# Reading a minibinder's interface with an SRPBCC family protein

The target, an SRPBCC family protein from Pedobacter (possibly one domain of it): MKNQDIEITVLIKAPVTKIWNAISSVEEMKNWYFTLKDFKPVPGFKFKFWAGPDEKQYLHCCEVIDVEPLKRLSYTWRYEGFPGNSLVIWILEEQQNNHTLLILKHVDVETLKNEYPAFDPENFVAGWKSITHNLKEYAER

The starting design, a helical minibinder of 82 residues: SNPIIELIFSVVKILLEFLKELVEKGKLSPEEIKIFQNVADIVYDLLEEAREQAKTEEEKKEVKKLRKKLLKIFVKFNKNNQ

Co-folded model of the target and the binder:
Amino acid sequence: MKNQDIEITVLIKAPVTKIWNAISSVEEMKNWYFTLKDFKPVPGFKFKFWAGPDEKQYLHCCEVIDVEPLKRLSYTWRYEGFPGNSLVIWILEEQQNNHTLLILKHVDVETLKNEYPAFDPENFVAGWKSITHNLKEYAER
Amino acid sequence: SNPIIELIFSVVKILLEFLKELVEKGKLSPEEIKIFQNVADIVYDLLEEAREQAKTEEEKKEVKKLRKKLLKIFVKFNKNNQ
């Protein structure tokens, strides 16, 4: 079961402080992530947003769980009206030359699977690869 | 009684009826989906406020009842708009 968790690693040629600001500020998120109405990196903060592949719209419901500035941010990830719950974890590891190793984990993603193909694990992998690529491009500019 | 939570309940009930009628149409147009999204977001915010304001067991039960109505509406919305 745990071998179905998603893990994506990306080397970003930018300092860890820049990456942290990019993943913890709603104003910066607009440039690379989903457009959130608000975001605070504080455990218990709840946020919701509409998004989906192929012009379909699903309501994502998330709650911040763990915050260690410059190192780790995690929030739950579920869909209103669908079964399952999961955890998204952003991990930042400082590297030489002011580079950052970004690790994205999506734990228990298999619990989100249902009768609709949009929730198949390979679609989540593709989505996170695109999102982490966008973060890399944003942060390296 | 808390007049703020009673106002919230009244508004939420109206908005839930609107959402229910909207999803009864079946598959929604892009414009109707935007309307559903906007109204659903308002209902979510109001229900979270009601949850925070609820003090009595009766108020807490009402919040749970309204949340269940919203969930049923979402199940139908999701089913119809694939």

The site of interest combines strands and loops of the target. The strands supply K46, K48, W50, Y58, L59, C61 and R78, and the loops supply K37, K56, Q57, E80, G81, F82 and Y116. Every structure and binding effect here is a computational prediction, with no experimental measurement behind it.

Each round makes one or more swaps in the running best and compares the two designs. Swaps always refer to binder residues. At first the running best is the starting design, which has no reliable predicted placement on the target.

## Helices 2 and 3 and the binder's tail

Round 1 makes the swap D41Y in helix 2, where the aspartate has no established partner. The variant is inferior by the score. Its placement stays uncertain, so contacts cannot explain the drop.

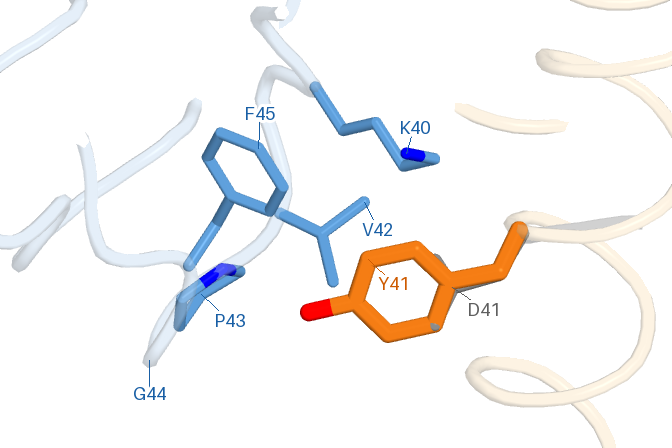
D41Y near target K40, V42 and F45, with the old binder laid onto the new pose; in close-ups the old side chain is gray, the new one orange and target residues blue. Each close-up shows one of several predicted models, with close polar atoms joined by dashes; a bond that most other predictions lack is treated as absent in the text.

Round 2 tries I33S, earlier in helix 2, at another residue without known contacts. Computed binding goes down, and no dependable pose emerges. Serine favors helices less than isoleucine does, which might contribute.

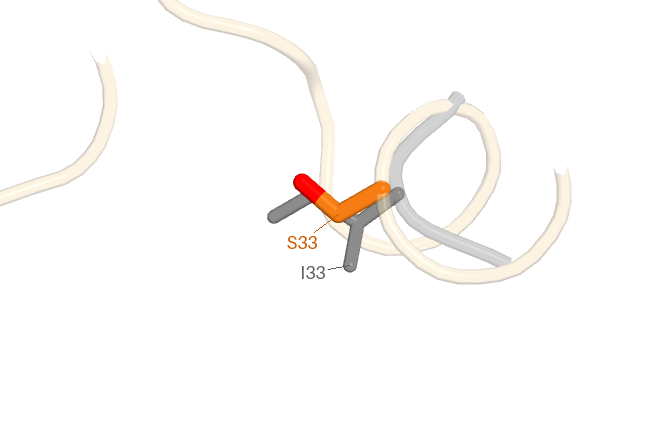
I33S, with the old binder laid onto the new pose and no target residue close enough to draw.

In round 3, F77N replaces an aromatic ring in helix 3, as yet without a partner, with a small amide. The result is inferior by the score. The docking remains unresolved, though losing nonpolar surface is a plausible cost.

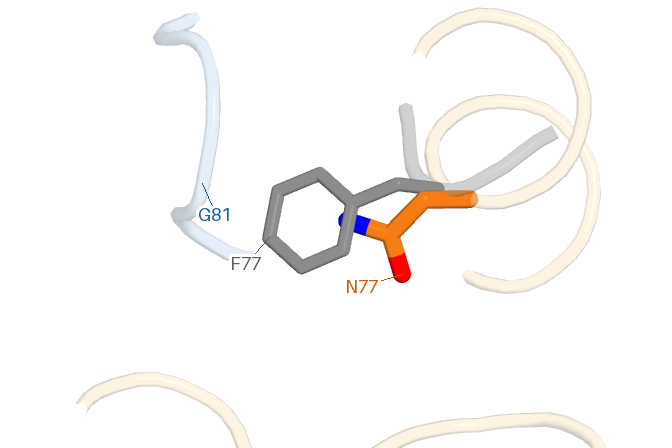
F77N near target G81, with the old binder laid onto the new pose.

Round 4 returns to the unplaced aspartate with D41W. Computed binding falls. Like tyrosine, tryptophan leaves the pose unsettled, so a large ring here does not appear sufficient to anchor the binder.

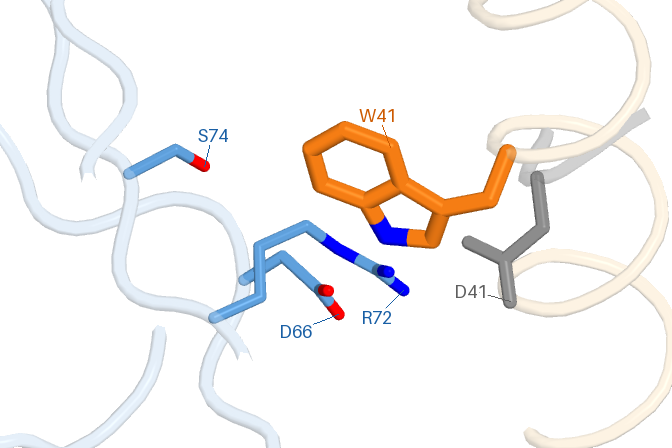
D41W near target D66, R72 and S74, with the old binder laid onto the new pose.

Round 5 puts Q82W at the binder's tail, whose contacts are undefined. This design is inferior by the score, and there is no trustworthy interface to say why.

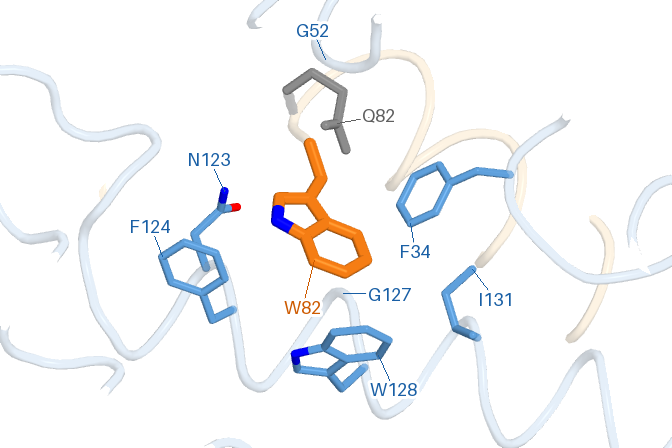
Q82W near target F34, F124 and W128, with the old binder laid onto the new pose.

Round 6 combines Q37R in helix 2 with F74Y, N78Q and K79I in helix 3, none of which starts with an assigned contact. Computed binding goes down. The position of the binder is still in doubt, and no single swap can be blamed.

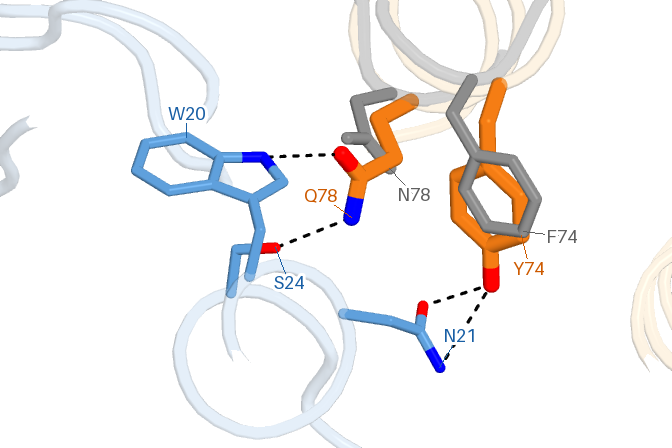
N78Q and F74Y near target W20, N21 and S24, with the old binder laid onto the new pose.

Round 7 groups Q37D, D45W and E48L in helix 2 with F74A in helix 3, again at residues with no defined partners. By the score, the set is inferior. It yields no convincing complex, and its changes in charge and size cannot be separated.

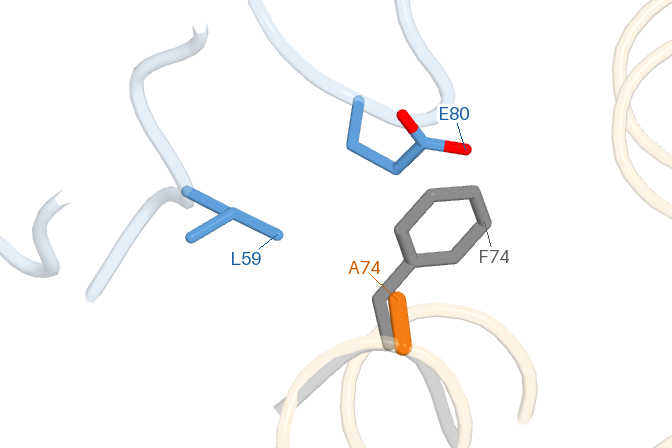
F74A near target L59 and E80, with the old binder laid onto the new pose.

## Helix 3 and the target loop around G81

Round 8 tests R67K, which keeps the positive charge of an arginine with no known partner. Computed binding is essentially unchanged. The lysine makes no lasting contact with the target and is not carried forward.

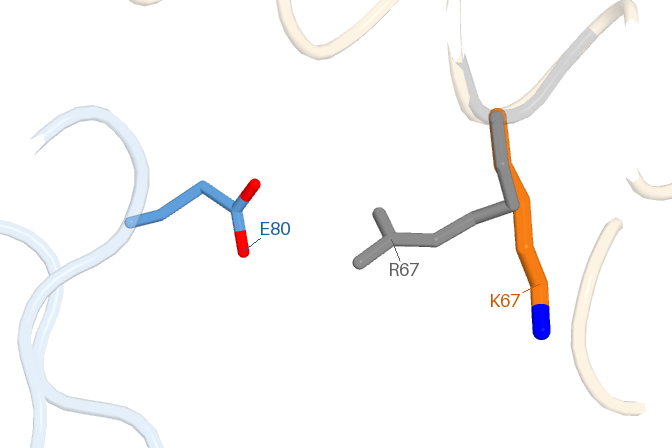
R67K beside target E80.

Round 9 brings N78R, lengthening an asparagine whose contacts are still undetermined. The variant is inferior by the score. Its pose is too uncertain to supply a reason.

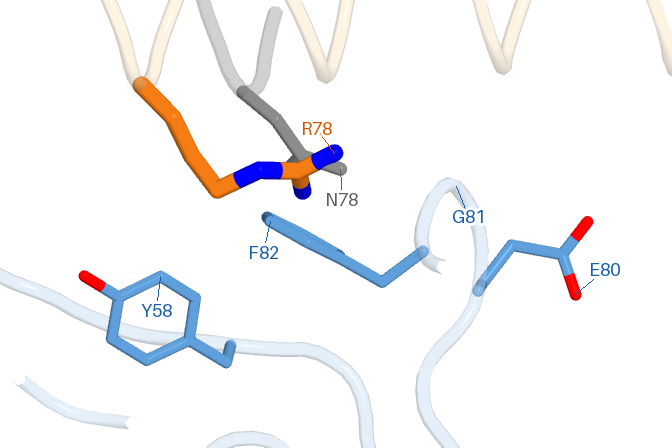
N78R beside target Y58, E80, G81 and F82.

Round 10 makes L71R, exchanging a helix 3 leucine without assigned contacts for a long, charged side chain. Computed binding goes up, and this becomes the running best. The binder now has a defined pose, in which its R71 hydrogen-bonds to the backbone of target F82.

Exposed loop backbone offers polar groups that a leucine side chain cannot hydrogen-bond to, which probably helps explain the gain. The improvement comes even though the new arginine lies near target R78, another positive charge.

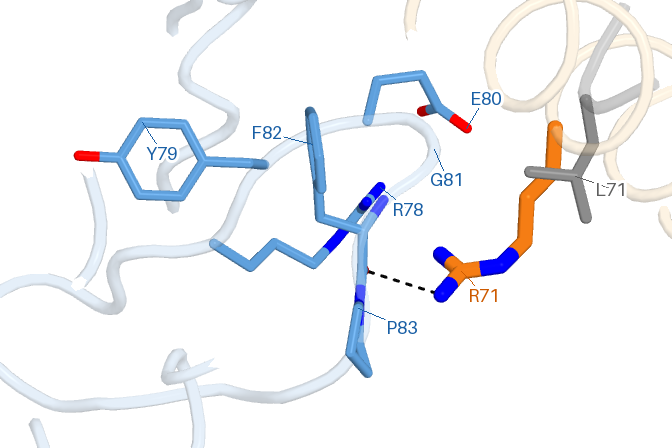
L71R beside target R78, E80, G81 and F82.

Round 11 applies V75N to a valine that rests against target G81. Computed binding drops sharply, and the defined pose is lost. Glycine has no side chain, so a compact nonpolar group can lie close against it. The polar, less helix-friendly asparagine probably fits that spot poorly.

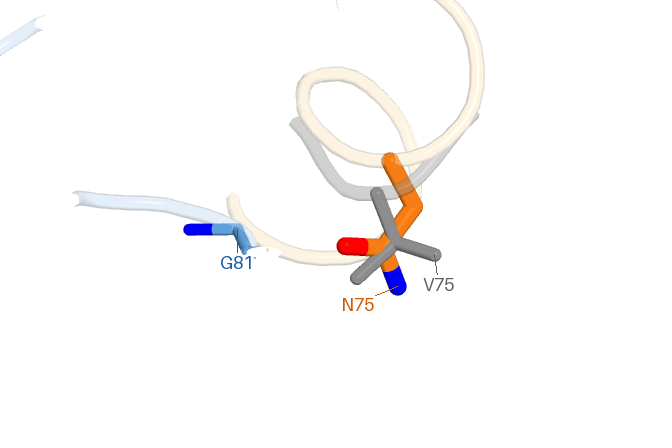
V75N beside target G81.

Round 12 tests N78Y. The asparagine hydrogen-bonds to the backbone of target E80 and touches target F82. The variant is far inferior by the score and can no longer be placed reliably. Tyrosine may be too bulky among its present neighbors, although there are no new contacts to confirm that.

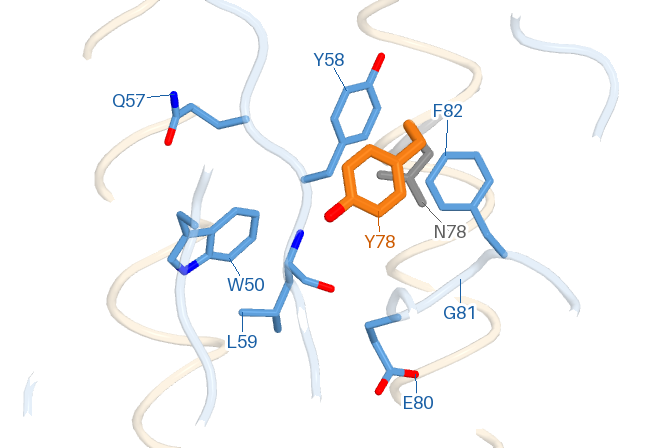
N78Y amid target W50, Y58, L59, E80 and F82, with the variant laid onto the earlier design's pose.

## The helix faces around target W50

Round 13 joins Q37G, D41E, R51Q and Q82R. Binder Q37 lies against target W50, while D41 touches target K48 and hydrogen-bonds to W50. Binder R51 sits near the like charge of target K46. At the tail, Q82 touches target Y58 and forms hydrogen bonds involving backbone with target K56 and Q57.

Computed binding goes down steeply, and the pose becomes unreliable. Disturbing both of these W50 contacts and the tail together could outweigh any relief of charge repulsion, but the individual effects are unknown.

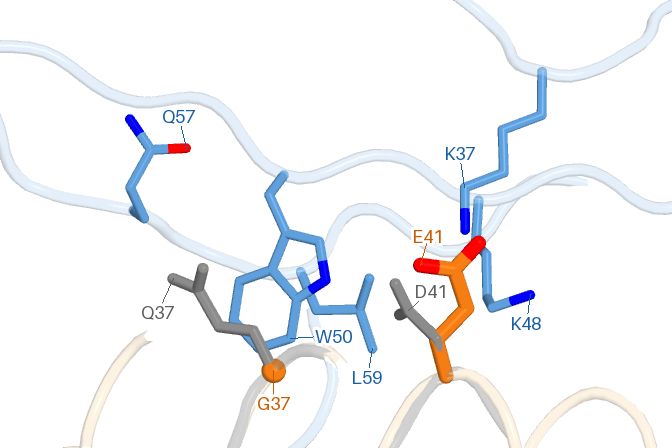
D41E and Q37G near target K37, K48, W50 and Q57, with the variant laid onto the earlier design's pose.

Round 14 makes Q53L in helix 2, where the glutamine does not consistently reach the target. The two designs are about level by the score, so the running best stays. Leucine also remains out of contact, which likely explains the indifference.

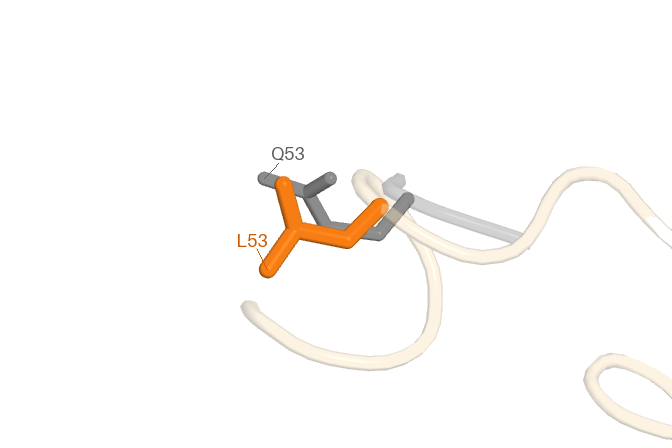
Q53L, with no target residue close enough to draw.

Round 15 tries D41S alone, removing the aspartate that touches target K48 and hydrogen-bonds to target W50. Computed binding goes down. The binder adopts a different pose, where serine only grazes target K40 and V42.

Aspartate's short, acidic side chain probably suits this spot between a lysine and the tryptophan's ring NH. That reading is consistent with the tyrosine and tryptophan variants, although those were tested before the binder had a clear placement.

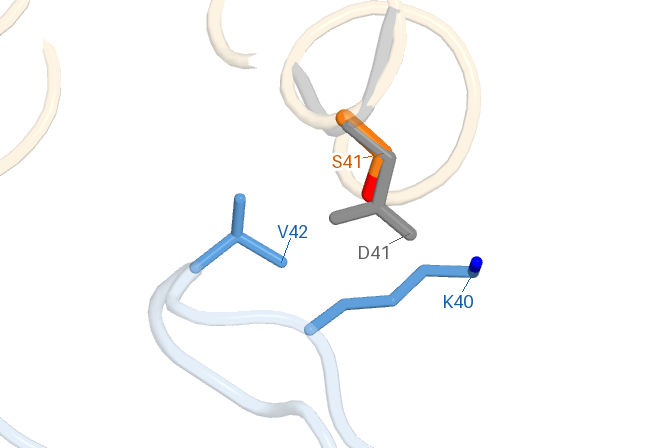
D41S near target K40 and V42, with the old binder laid onto the new pose.

Round 16 combines I5L in helix 1 with K69E, F74L and V75P in helix 3. Binder I5 and K69 make no regular target contact, F74 presses against target W50, L59 and E80, and V75 covers target G81.

The result is far inferior by the score, with no dependable pose. Proline is a natural suspect because it lacks the backbone NH that a helix needs, and position 75 has already proved sensitive. Still, this round isolates none of the swaps.

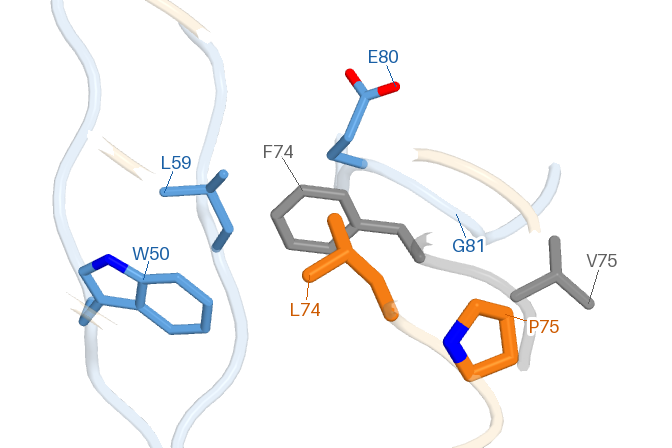
F74L and V75P beside target W50, L59, E80 and G81.

Round 17 makes Q37K at the glutamine lying against target W50. Computed binding rises, and the swap joins L71R in the running best. The lysine keeps the W50 contact and also touches and hydrogen-bonds to target Q57. Elsewhere, binder R71 gains contact with target G81 and binder F77 with W50, while binder Q82 loses its hydrogen bond to the Q57 backbone.

Lysine likely works by laying its carbon chain along the ring while its amino group reaches a polar partner. Arginine, aspartate and glycine appeared here only within inferior combinations, so they give no clean comparison.

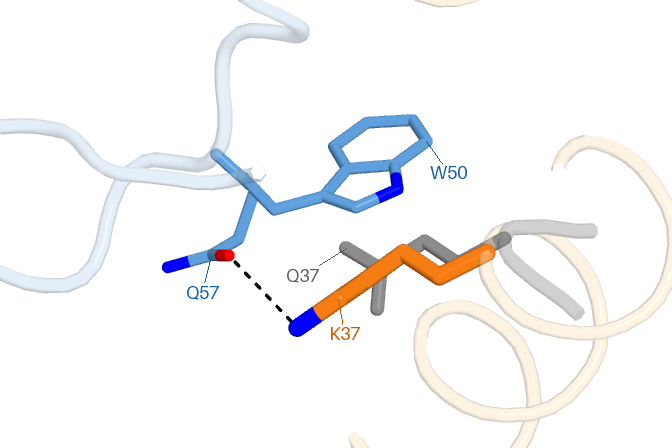
Q37K beside target W50 and Q57.

## Where the helices meet the strands and loops

Round 18 changes helix 3 with L70F, R71K, F74L and N78Y. Binder L70 has no persistent target contact. R71 touches target G81, hydrogen-bonds to the F82 backbone and lies near target R78. F74 meets target W50, L59 and E80, and N78 touches target F82 and hydrogen-bonds to the E80 backbone.

The combination is superior by the score, and all four swaps enter the running best. Binder F70 now leans on target E80. K71 lies along target E80 and G81, giving up both the F82 hydrogen bond and the close approach to target R78. L74 retains the contacts with target W50 and E80.

Binder Y78 spreads across target Q57, Y58 and F82 and hydrogen-bonds to the backbones of target L59 and E80. Binder A40 gains contact with target W50 and F77 with target Q57, while binder Y44 loses target L59.

N78Y alone was far inferior in round 12, and F74L belonged to the far inferior set in round 16. Positions 74 and 78 are one helical turn apart, so the smaller leucine may make room for tyrosine. This is an inference, since the other swaps, including the earlier Q37K, also change the context.

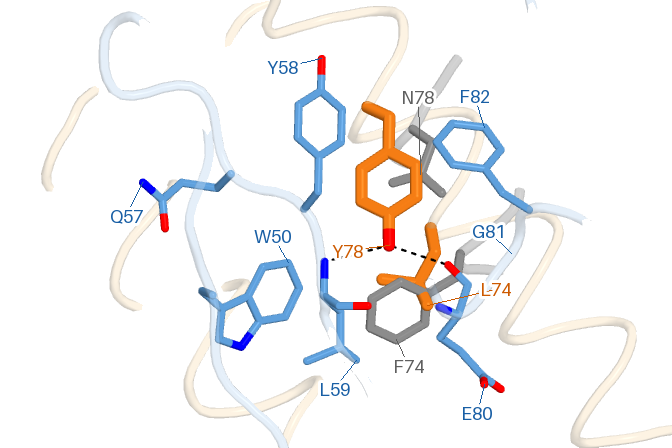
N78Y and F74L amid target W50, Q57, Y58, L59, E80, G81 and F82.

Round 19 tries V39I at a helix 2 valine that has no stable contact with the target. Computed binding holds about even, and the swap is not kept. Isoleucine stays off the interface too, so its extra carbon probably has little to offer.

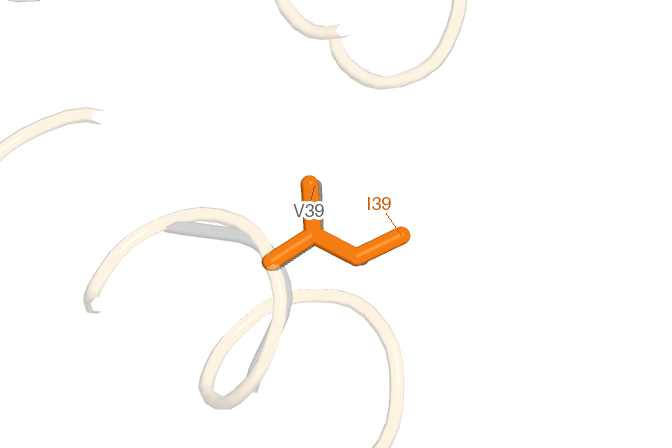
V39I, with no target residue close enough to draw.

## The whole interface

The best design overall comes from round 18 and differs from the start by Q37K, L70F, L71K, F74L and N78Y. It is far superior to the start by the score, and its interface is predicted with confidence.

Its sequence: SNPIIELIFSVVKILLEFLKELVEKGKLSPEEIKIFKNVADIVYDLLEEAREQAKTEEEKKEVKKLRKKFKKILVKFYKNNQ

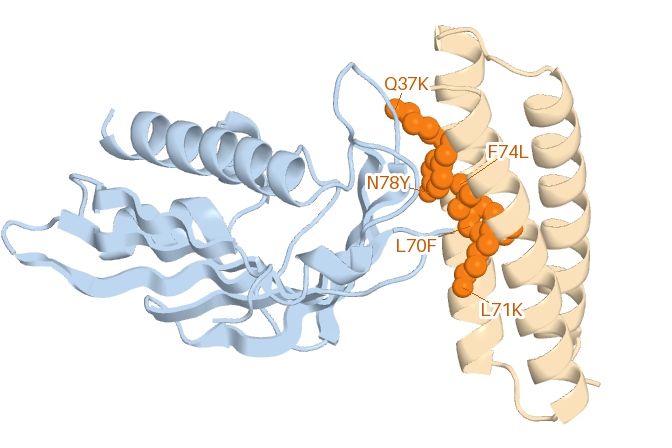
The final complex, with the target pale blue, the binder pale orange and side chains that differ from the start as orange spheres.

The predictions favor a binder that surrounds target W50 from helices 2 and 3. Binder F36, A40, L74 and F77 supply nonpolar surface, lysine at 37 spans W50 and target Q57, and aspartate at 41 hydrogen-bonds to W50 while forming a salt bridge with the target's own K37.

Further along helix 2, the model pairs acids with target lysines: binder D45 with K48, and binder E48 with K46. Binder Y44 lies against target K48, C61 and E80 and hydrogen-bonds to target R78. These contacts are modelled, but no single swap tests them.

At the target loop around G81, the predictions favor a long, positively charged side chain at binder position 71 and a compact valine at 75. Tyrosine at 78 is favored only in company with F70, K71 and L74, in a design carrying binder K37. Binder R67 forms a salt bridge with target E80, and the tail's Q82 touches target K56 and Y116 and hydrogen-bonds to Y58. Like charges remain close, binder R51 to target K46 and binder R67 to target R78, with no clean evidence that removing them helps.

The predictions argue against replacing binder D41 with serine or a large ring, putting asparagine or, less certainly, proline at 75, and enlarging position 78 on its own. Swaps away from the interface, at 39 and 53, leave computed binding about where it was.